User: The target is a Uma2 family endonuclease from Cytophagales.

Target sequence: METLVAPLLSDYEADRRKPMPSKNHAFIQMRISGTLFSCYASQFTILPEIRIEITGSDYTPDICIYPLIPFDSRHDEIRMTELPLTAIEILSPTQSVEELVAKFEVYFGAGVRSGWLVQPALQTIFLLTPDQKISVFHDELLVDPTTGIELNLSEVFQ

Starting minibinder: RSSLAFRLKIMELLAEALGDPGARITIEPNDEDPEEVIITIEVDDPDDVEEAVEEVRERLKGYRFRIYVIRRDR

In silico complex, binder last:
């Protein structure tokens, strides 16, 4: 049996530059994506697990926020050349904060406007911008000044 | 001086020291002195974070930083 999906799965971890998700990682990824979709689907396109290309290398942020992109069953992309407005990375048990910050620096150098670093064990989200400003959100309404997107952390960490 | 390494240290210390006090924290470079970072902690009651802030100041000895604790507007 040969499908386009099967070759991608065989290279999954190498191509994604990240580990397989843990239970809490998957839980948080779904809660963020679902909440953002519920609140912003008419303004933004929320793409979990999409591959993006930056200077000949591929990255797969946990969640990408794009300007609104209509679904088009006639034209698909397995690798985005367009950059998201925001990239969201959720810390897995086997990763370090430094590893994710290094990814955000690559994203910012390419033109991504903001990064959300999510730490599930702390129930905290760090909002990063290219000017090296870090905003820390814990038990608060997250406000991303680059997009105007708001996220209630109580809807994410329950 | 490494801005990444310093920011990572601050992120770790703040997460450890503040726990769950309901604080909003901003860390940014000083535009006029890029070797200095500005830490702003916005909280309902500054007294709730006083001990944690003192701990952070001690752990950041040797670095150039400023910490502002601001009462959140309710």
């Amino acid at each position: 049996m040969e499908t386009l999906v099967a070759p991608l799965l065989s290279d999954y971890e190498a191509d994604r530059r990240k580990p397989m998700p843990s239970k809490n990682h998957a839980f948080i990824q779904m809660r963020i994506s679902g909440t953002l979709f519920s609140c912003y689907a008419s303004q933004f396109t929320i793409l979990p697990e999409i591959r993006i290309e930056i200077t000949g290398s591929d990255y797969t942020p946990d969640i990408c926020i794009y300007p609104l992109i209509p679904f088009d069953s006639r034209h698909d992309e397995i690798r985005m050349t367009e950059l998201p407005l925001t990239a969201i990375e959720i810390l897995s048990p086997t990763q370090s904060v430094e590893e994710l910050v290094a990814k955000f620096e690559v994203y910012f150098g390419a033109g991504v406007r903001s990064g959300w670093l999510v730490q599930p064990a702390l129930q905290t989200i760090f909002l990063l911008t290219p000017d090296q400003k870090i905003s820390v959100f814990h038990d608060e309404l997250l406000v991303d000044p680059t997009t105007g997107i708001e996220l209630n952390l109580s809807e994410v960490f329950q | 001086r490494s801005s990444l390494a310093f920011r990572l240290k601050i992120m770790e210390l703040l997460a450890e020291a503040l726990g769950d006090p309901g604080a909003r924290i901003t860390i940014e470079p000083n535009d006029e002195d890029p070797e200095e970072v500005i830490i702003t902690i916005e909280v309902d009651d500054p007294d709730d974070v006083e001990e944690a802030v003192e701990e952070v100041r001690e752990r950041l000895k040797g670095y150039r930083f400023r910490i502002y604790v601001i009462r959140r507007d309710r």

Reply: All structures and binding outcomes here are computed predictions, not experimental measurements.

User: The binder's L4, in its first helix, rests on target V101. Describe the change in predicted affinity from L4K.

Reply: Predicted affinity holds steady, so the parent sequence stays. K4 trades V101 for a salt bridge with target E105, and the two may roughly cancel.

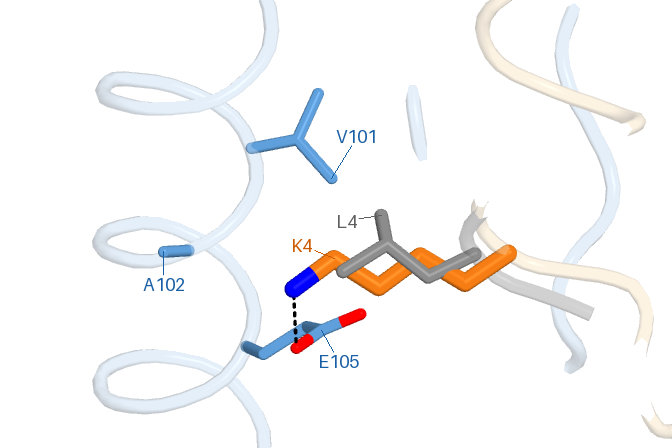
L4K near target V101 and E105, with the old side chain gray, the new orange and target residues blue. Throughout, dashed lines are the polar contacts of just the one model drawn; the text counts only contacts that most of the models share.

User: In that helix, R7 touches target Q132 and I134, L8 touches V97, E98 and V101, and M11 touches F126 and I134. Is R7L/L8F/M11V predicted to bind worse than the parent sequence?

Reply: No, better, and it becomes the parent sequence. L7 keeps Q132, V11 keeps both partners, and F8 spans target V97, V101, L117, F126 and I134. Binder L4 gains target F108 and L128. The ring plausibly fills a hydrophobic patch, though no single change can take the credit.

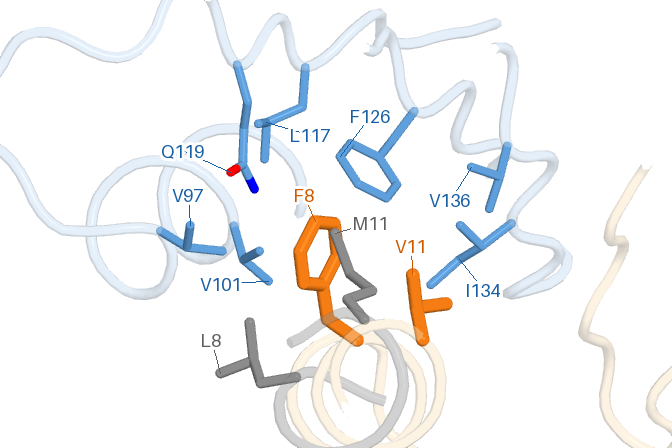
L8F/M11V among target V97, V101, L117, F126 and I134.

User: L4 now touches target V101, E105, F108, L128, Q132 and I134. On the binder's first strand, E28 meets target K133 and P29 meets Q132. Where does L4Y/E28D/P29A stand in predicted binding?

Reply: Far behind the parent sequence, with no reliable placement on the target. Tyrosine may crowd the site, but either strand change could also be responsible.

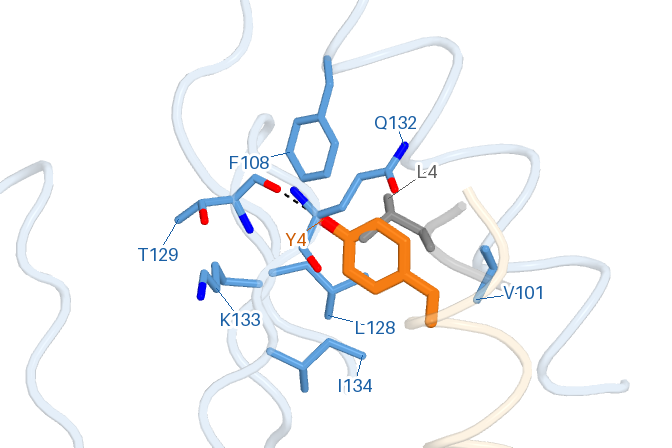
L4Y near target V101, F108, L128 and I134.

User: Binder T26 and E28 lie against target K133, while I27 makes a backbone hydrogen bond with I134. Tell me what T26A/I27Q/E28M does to predicted affinity.

Reply: It lowers it sharply, leaving the binding mode uncertain. Losing two β-branched residues may weaken the strand that pairs with the target, though the changes aren't separated.

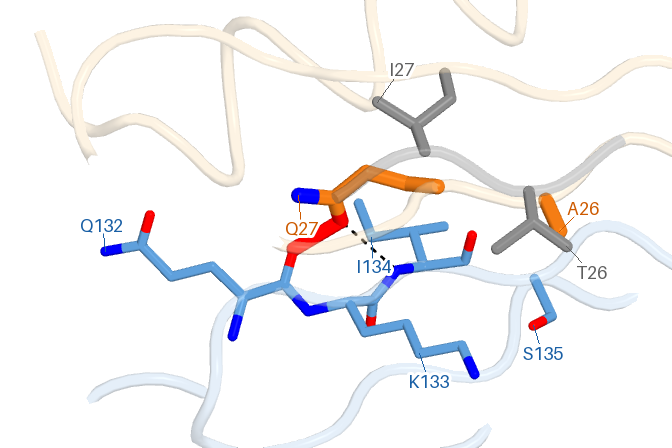
T26A/I27Q beside target K133 and I134.

User: R72, in a binder loop, forms a salt bridge with target E140. How is predicted binding affected by R72M?

Reply: It isn't, really, and the change is set aside. M72 makes no lasting target contact, suggesting the bridge contributes little.

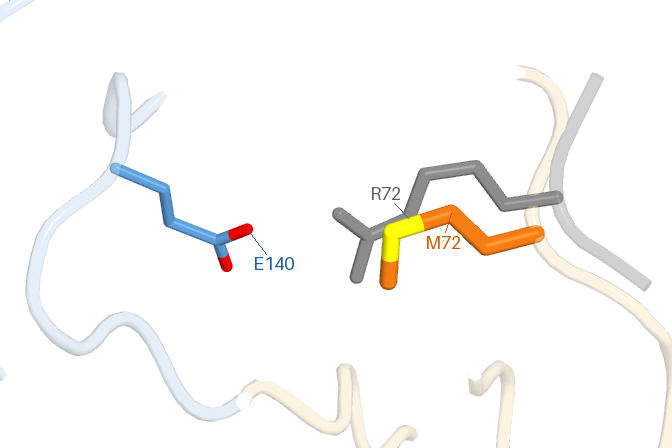
R72M near target E140.

User: S2, in the binder's opening loop, hydrogen bonds to target Q132. Is predicted binding stronger or weaker with S2V?

Reply: Neither; about equal, so serine stays. V2 keeps the bond, which uses the binder's backbone and presumably needs no particular side chain.

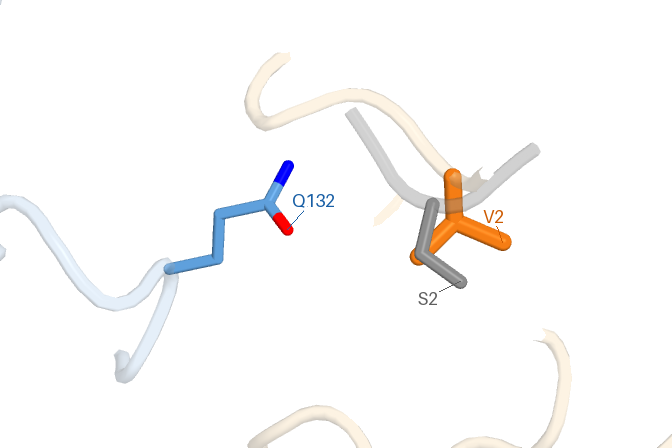
S2V beside target Q132.

User: Back to L4, nestled among target V101, E105, F108, L128, Q132 and I134. Describe the predicted effect of L4I.

Reply: Predicted affinity falls. I4 retains only V101 and E105, and binder S2 loses its bond to target Q132. Branching nearer the backbone probably denies isoleucine the same reach.

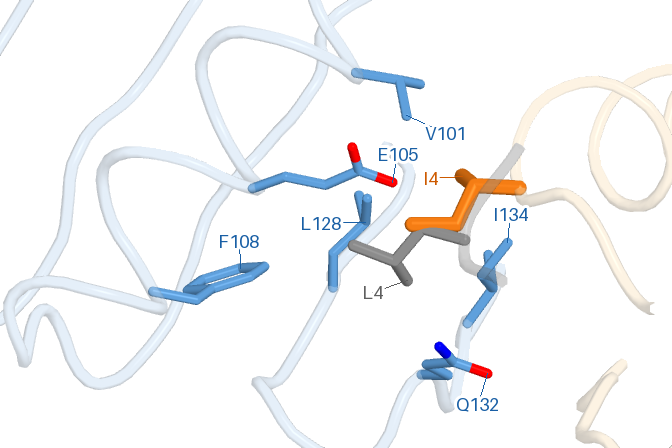
L4I among target V101, E105, F108 and L128.

User: Binder L7 leans on target Q132. Is L7F worse in predicted binding?

Reply: Yes, it is worse, and no dependable complex emerges. A rigid ring may fit poorly beside the target strand.

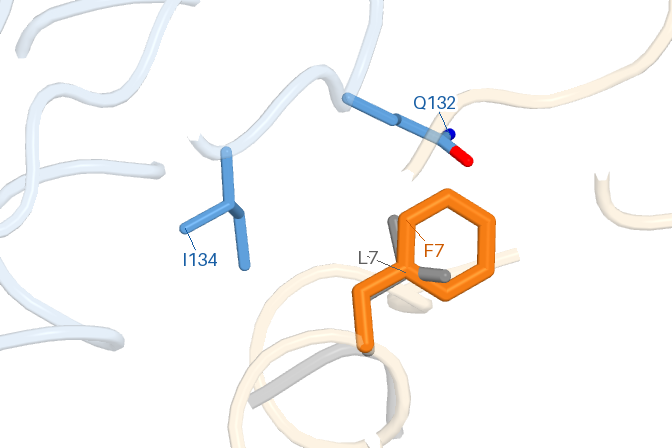
L7F near target Q132 and I134.

User: A5, in the binder's first helix, only grazes target V101 and E105. Where does A5L stand in predicted binding?

Reply: Ahead, and it becomes the parent sequence. L5 packs against target E98 and V101, and binder I27 gains contact with target I134. The longer nonpolar side chain likely closes a gap against the target helix.

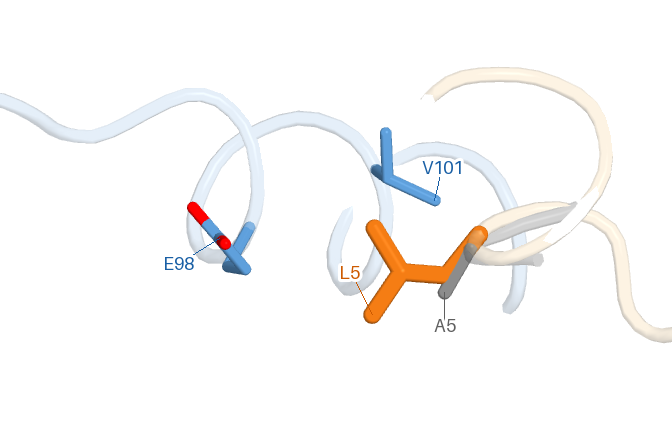
A5L against target E98 and V101.

User: Binder E28 rests against target K133. Tell me what E28D alone does to predicted affinity.

Reply: It lowers it greatly, even though D28 forms a salt bridge with K133. Elsewhere, binder K9 loses its bridge to target E98, and binder I27 its packing on I134. Aspartate generally suits strands poorly, so it may unsettle the interface.

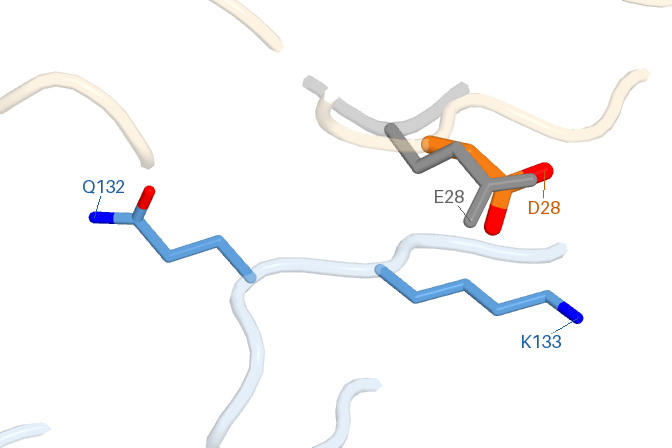
E28D beside target Q132 and K133.

User: On that strand, R24 touches target F137 and pairs with E140, and T26 touches K133. E51, in the binder's second helix, has no stable target contact. How does R24H/T26I/E51G affect predicted binding?

Reply: Negatively. H24 keeps F137 and hydrogen bonds to E140 and the V136 backbone, I26 keeps K133, and G51 stays off the interface. The lost charge pair or a helix loosened by glycine could each be responsible.

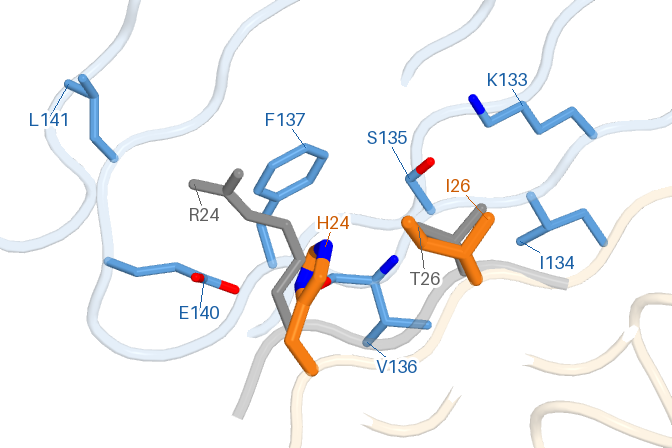
R24H/T26I near target K133, V136, F137 and E140.

User: Binder L5 sits on target E98 and V101. Is L5K predicted to be stronger or weaker?

Reply: Weaker. K5 hardly reaches either, despite the negative charge on E98. As with alanine, the packing is missing, which suggests nonpolar bulk matters here.

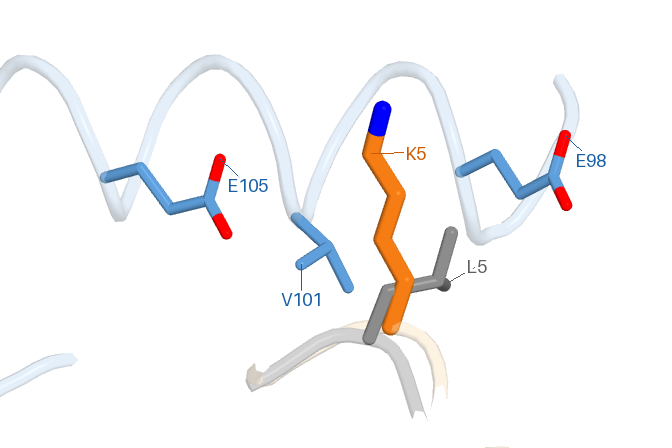
L5K near target E98, V101 and E105.

User: Binder L4 contacts target V101, E105, F108, L128 and I134; F8 covers V97, V101, L117, F126 and I134; R72 has no persistent partner in this parent sequence. Describe the predicted effect of L4H/F8L/R72Q.

Reply: Predicted affinity falls. H4 hydrogen bonds to target E105 and the T129 backbone but loses V101 and I134, L8 keeps only F126 and I134, and Q72 just brushes E140. Reduced hydrophobic packing is a plausible cause, though it can't be pinned on one change.

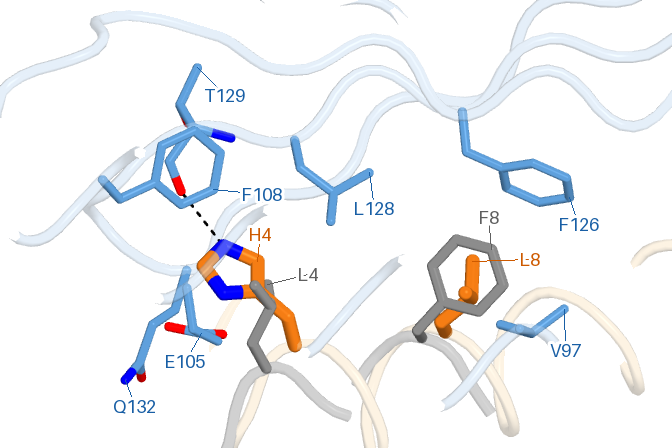
L4H/F8L near target V97, E105, F126 and T129.

User: Binder L7 still touches target Q132. Is L7V predicted to bind worse?

Reply: Yes, far worse, without a trustworthy docked structure. Valine is shorter and less comfortable in helices. Since phenylalanine also loses ground, shape probably matters beyond hydrophobicity.

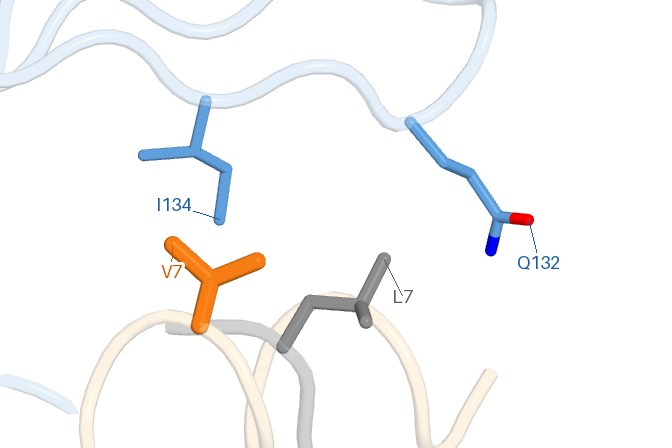
L7V laid onto the parent sequence's pose, near target Q132 and I134.

User: Where does L4N stand in predicted binding, replacing the leucine against target V101, E105, F108, L128 and I134?

Reply: Far behind, with no clear placement. Short, polar asparagine probably offers neither leucine's packing nor the salt bridge lysine makes in the first round.

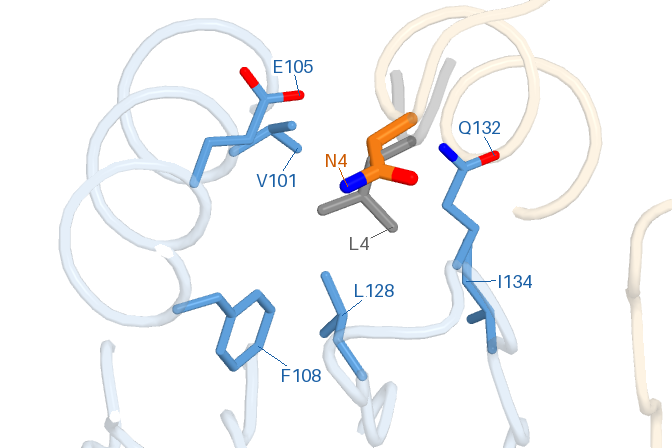
L4N among target V101, E105, F108 and L128.

User: Binder P29 packs against target Q132. Tell me what P29Q does to predicted affinity.

Reply: It leaves it about unchanged, so proline stays. Q29, which has the amide hydrogen proline lacks, forms a backbone hydrogen bond with Q132, as does binder L4. The contacts don't explain why these bring no gain.

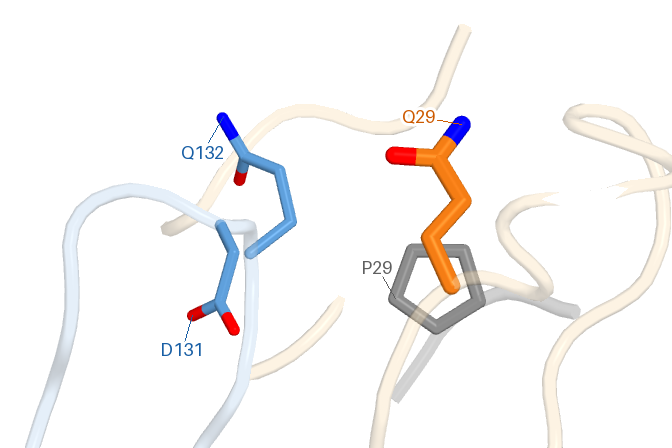
P29Q beside target D131 and Q132.

User: V11, in the binder's first helix, touches target F126, I134 and V136. How does V11A affect predicted binding?

Reply: Very positively, and it is carried forward. A11 keeps only F126, which binder A15 now touches too. Small, helix-friendly alanine may let the helix settle closer, though the contacts alone don't account for so large a gain.

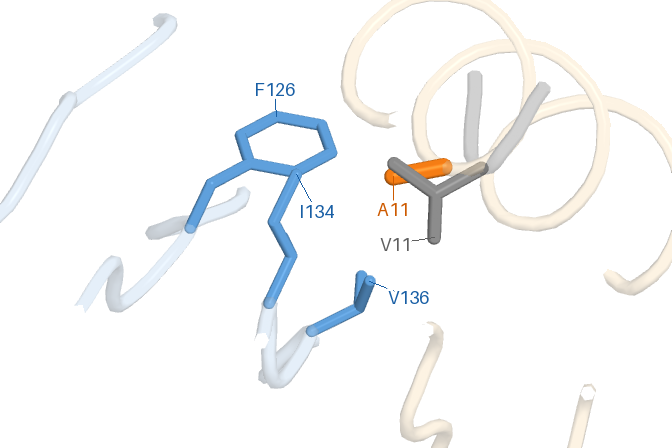
V11A near target F126, I134 and V136.

User: Which design is best overall, and what does this target want?

Reply: The best carries A5L/R7L/L8F/M11A relative to the start and is predicted to bind far better, with a confidently modelled interface.

Final sequence: RSSLLFLFKIAELLAEALGDPGARITIEPNDEDPEEVIITIEVDDPDDVEEAVEEVRERLKGYRFRIYVIRRDR

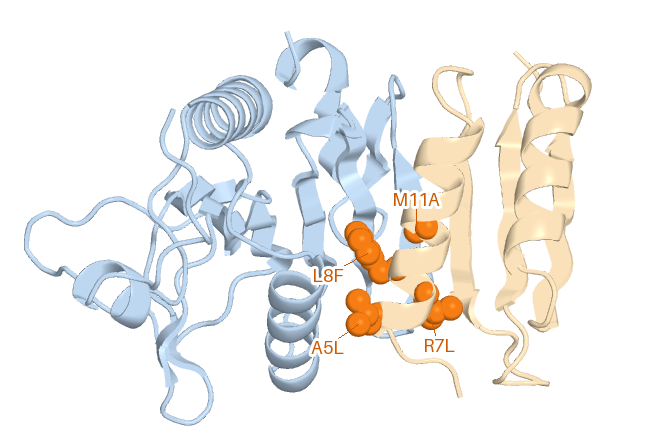
The final complex, with the target pale blue, the binder pale orange and side chains differing from the start as orange spheres.

The predictions favor a binder helix laid across the target's hydrophobic patch: leucine at 4 against V101, L128 and I134, leucine at 5 against E98 and V101, leucine at 7 beside Q132, and small alanine at 11 over F126. Phenylalanine at 8 spans the patch, though it is never tested alone. Alongside, binder I25 and I27 pair their backbones with target V136 and I134, and glutamate is preferred to aspartate at 28, beside K133. Binder positions 2, 29 and 72 tolerate the single changes tried.

The predictions argue against β-branched residues at 4, 7 and 11, asparagine at 4, lysine at 5 and phenylalanine at 7. Extra salt bridges and hydrogen bonds bring no predicted gain by themselves; this target appears to reward close nonpolar fit.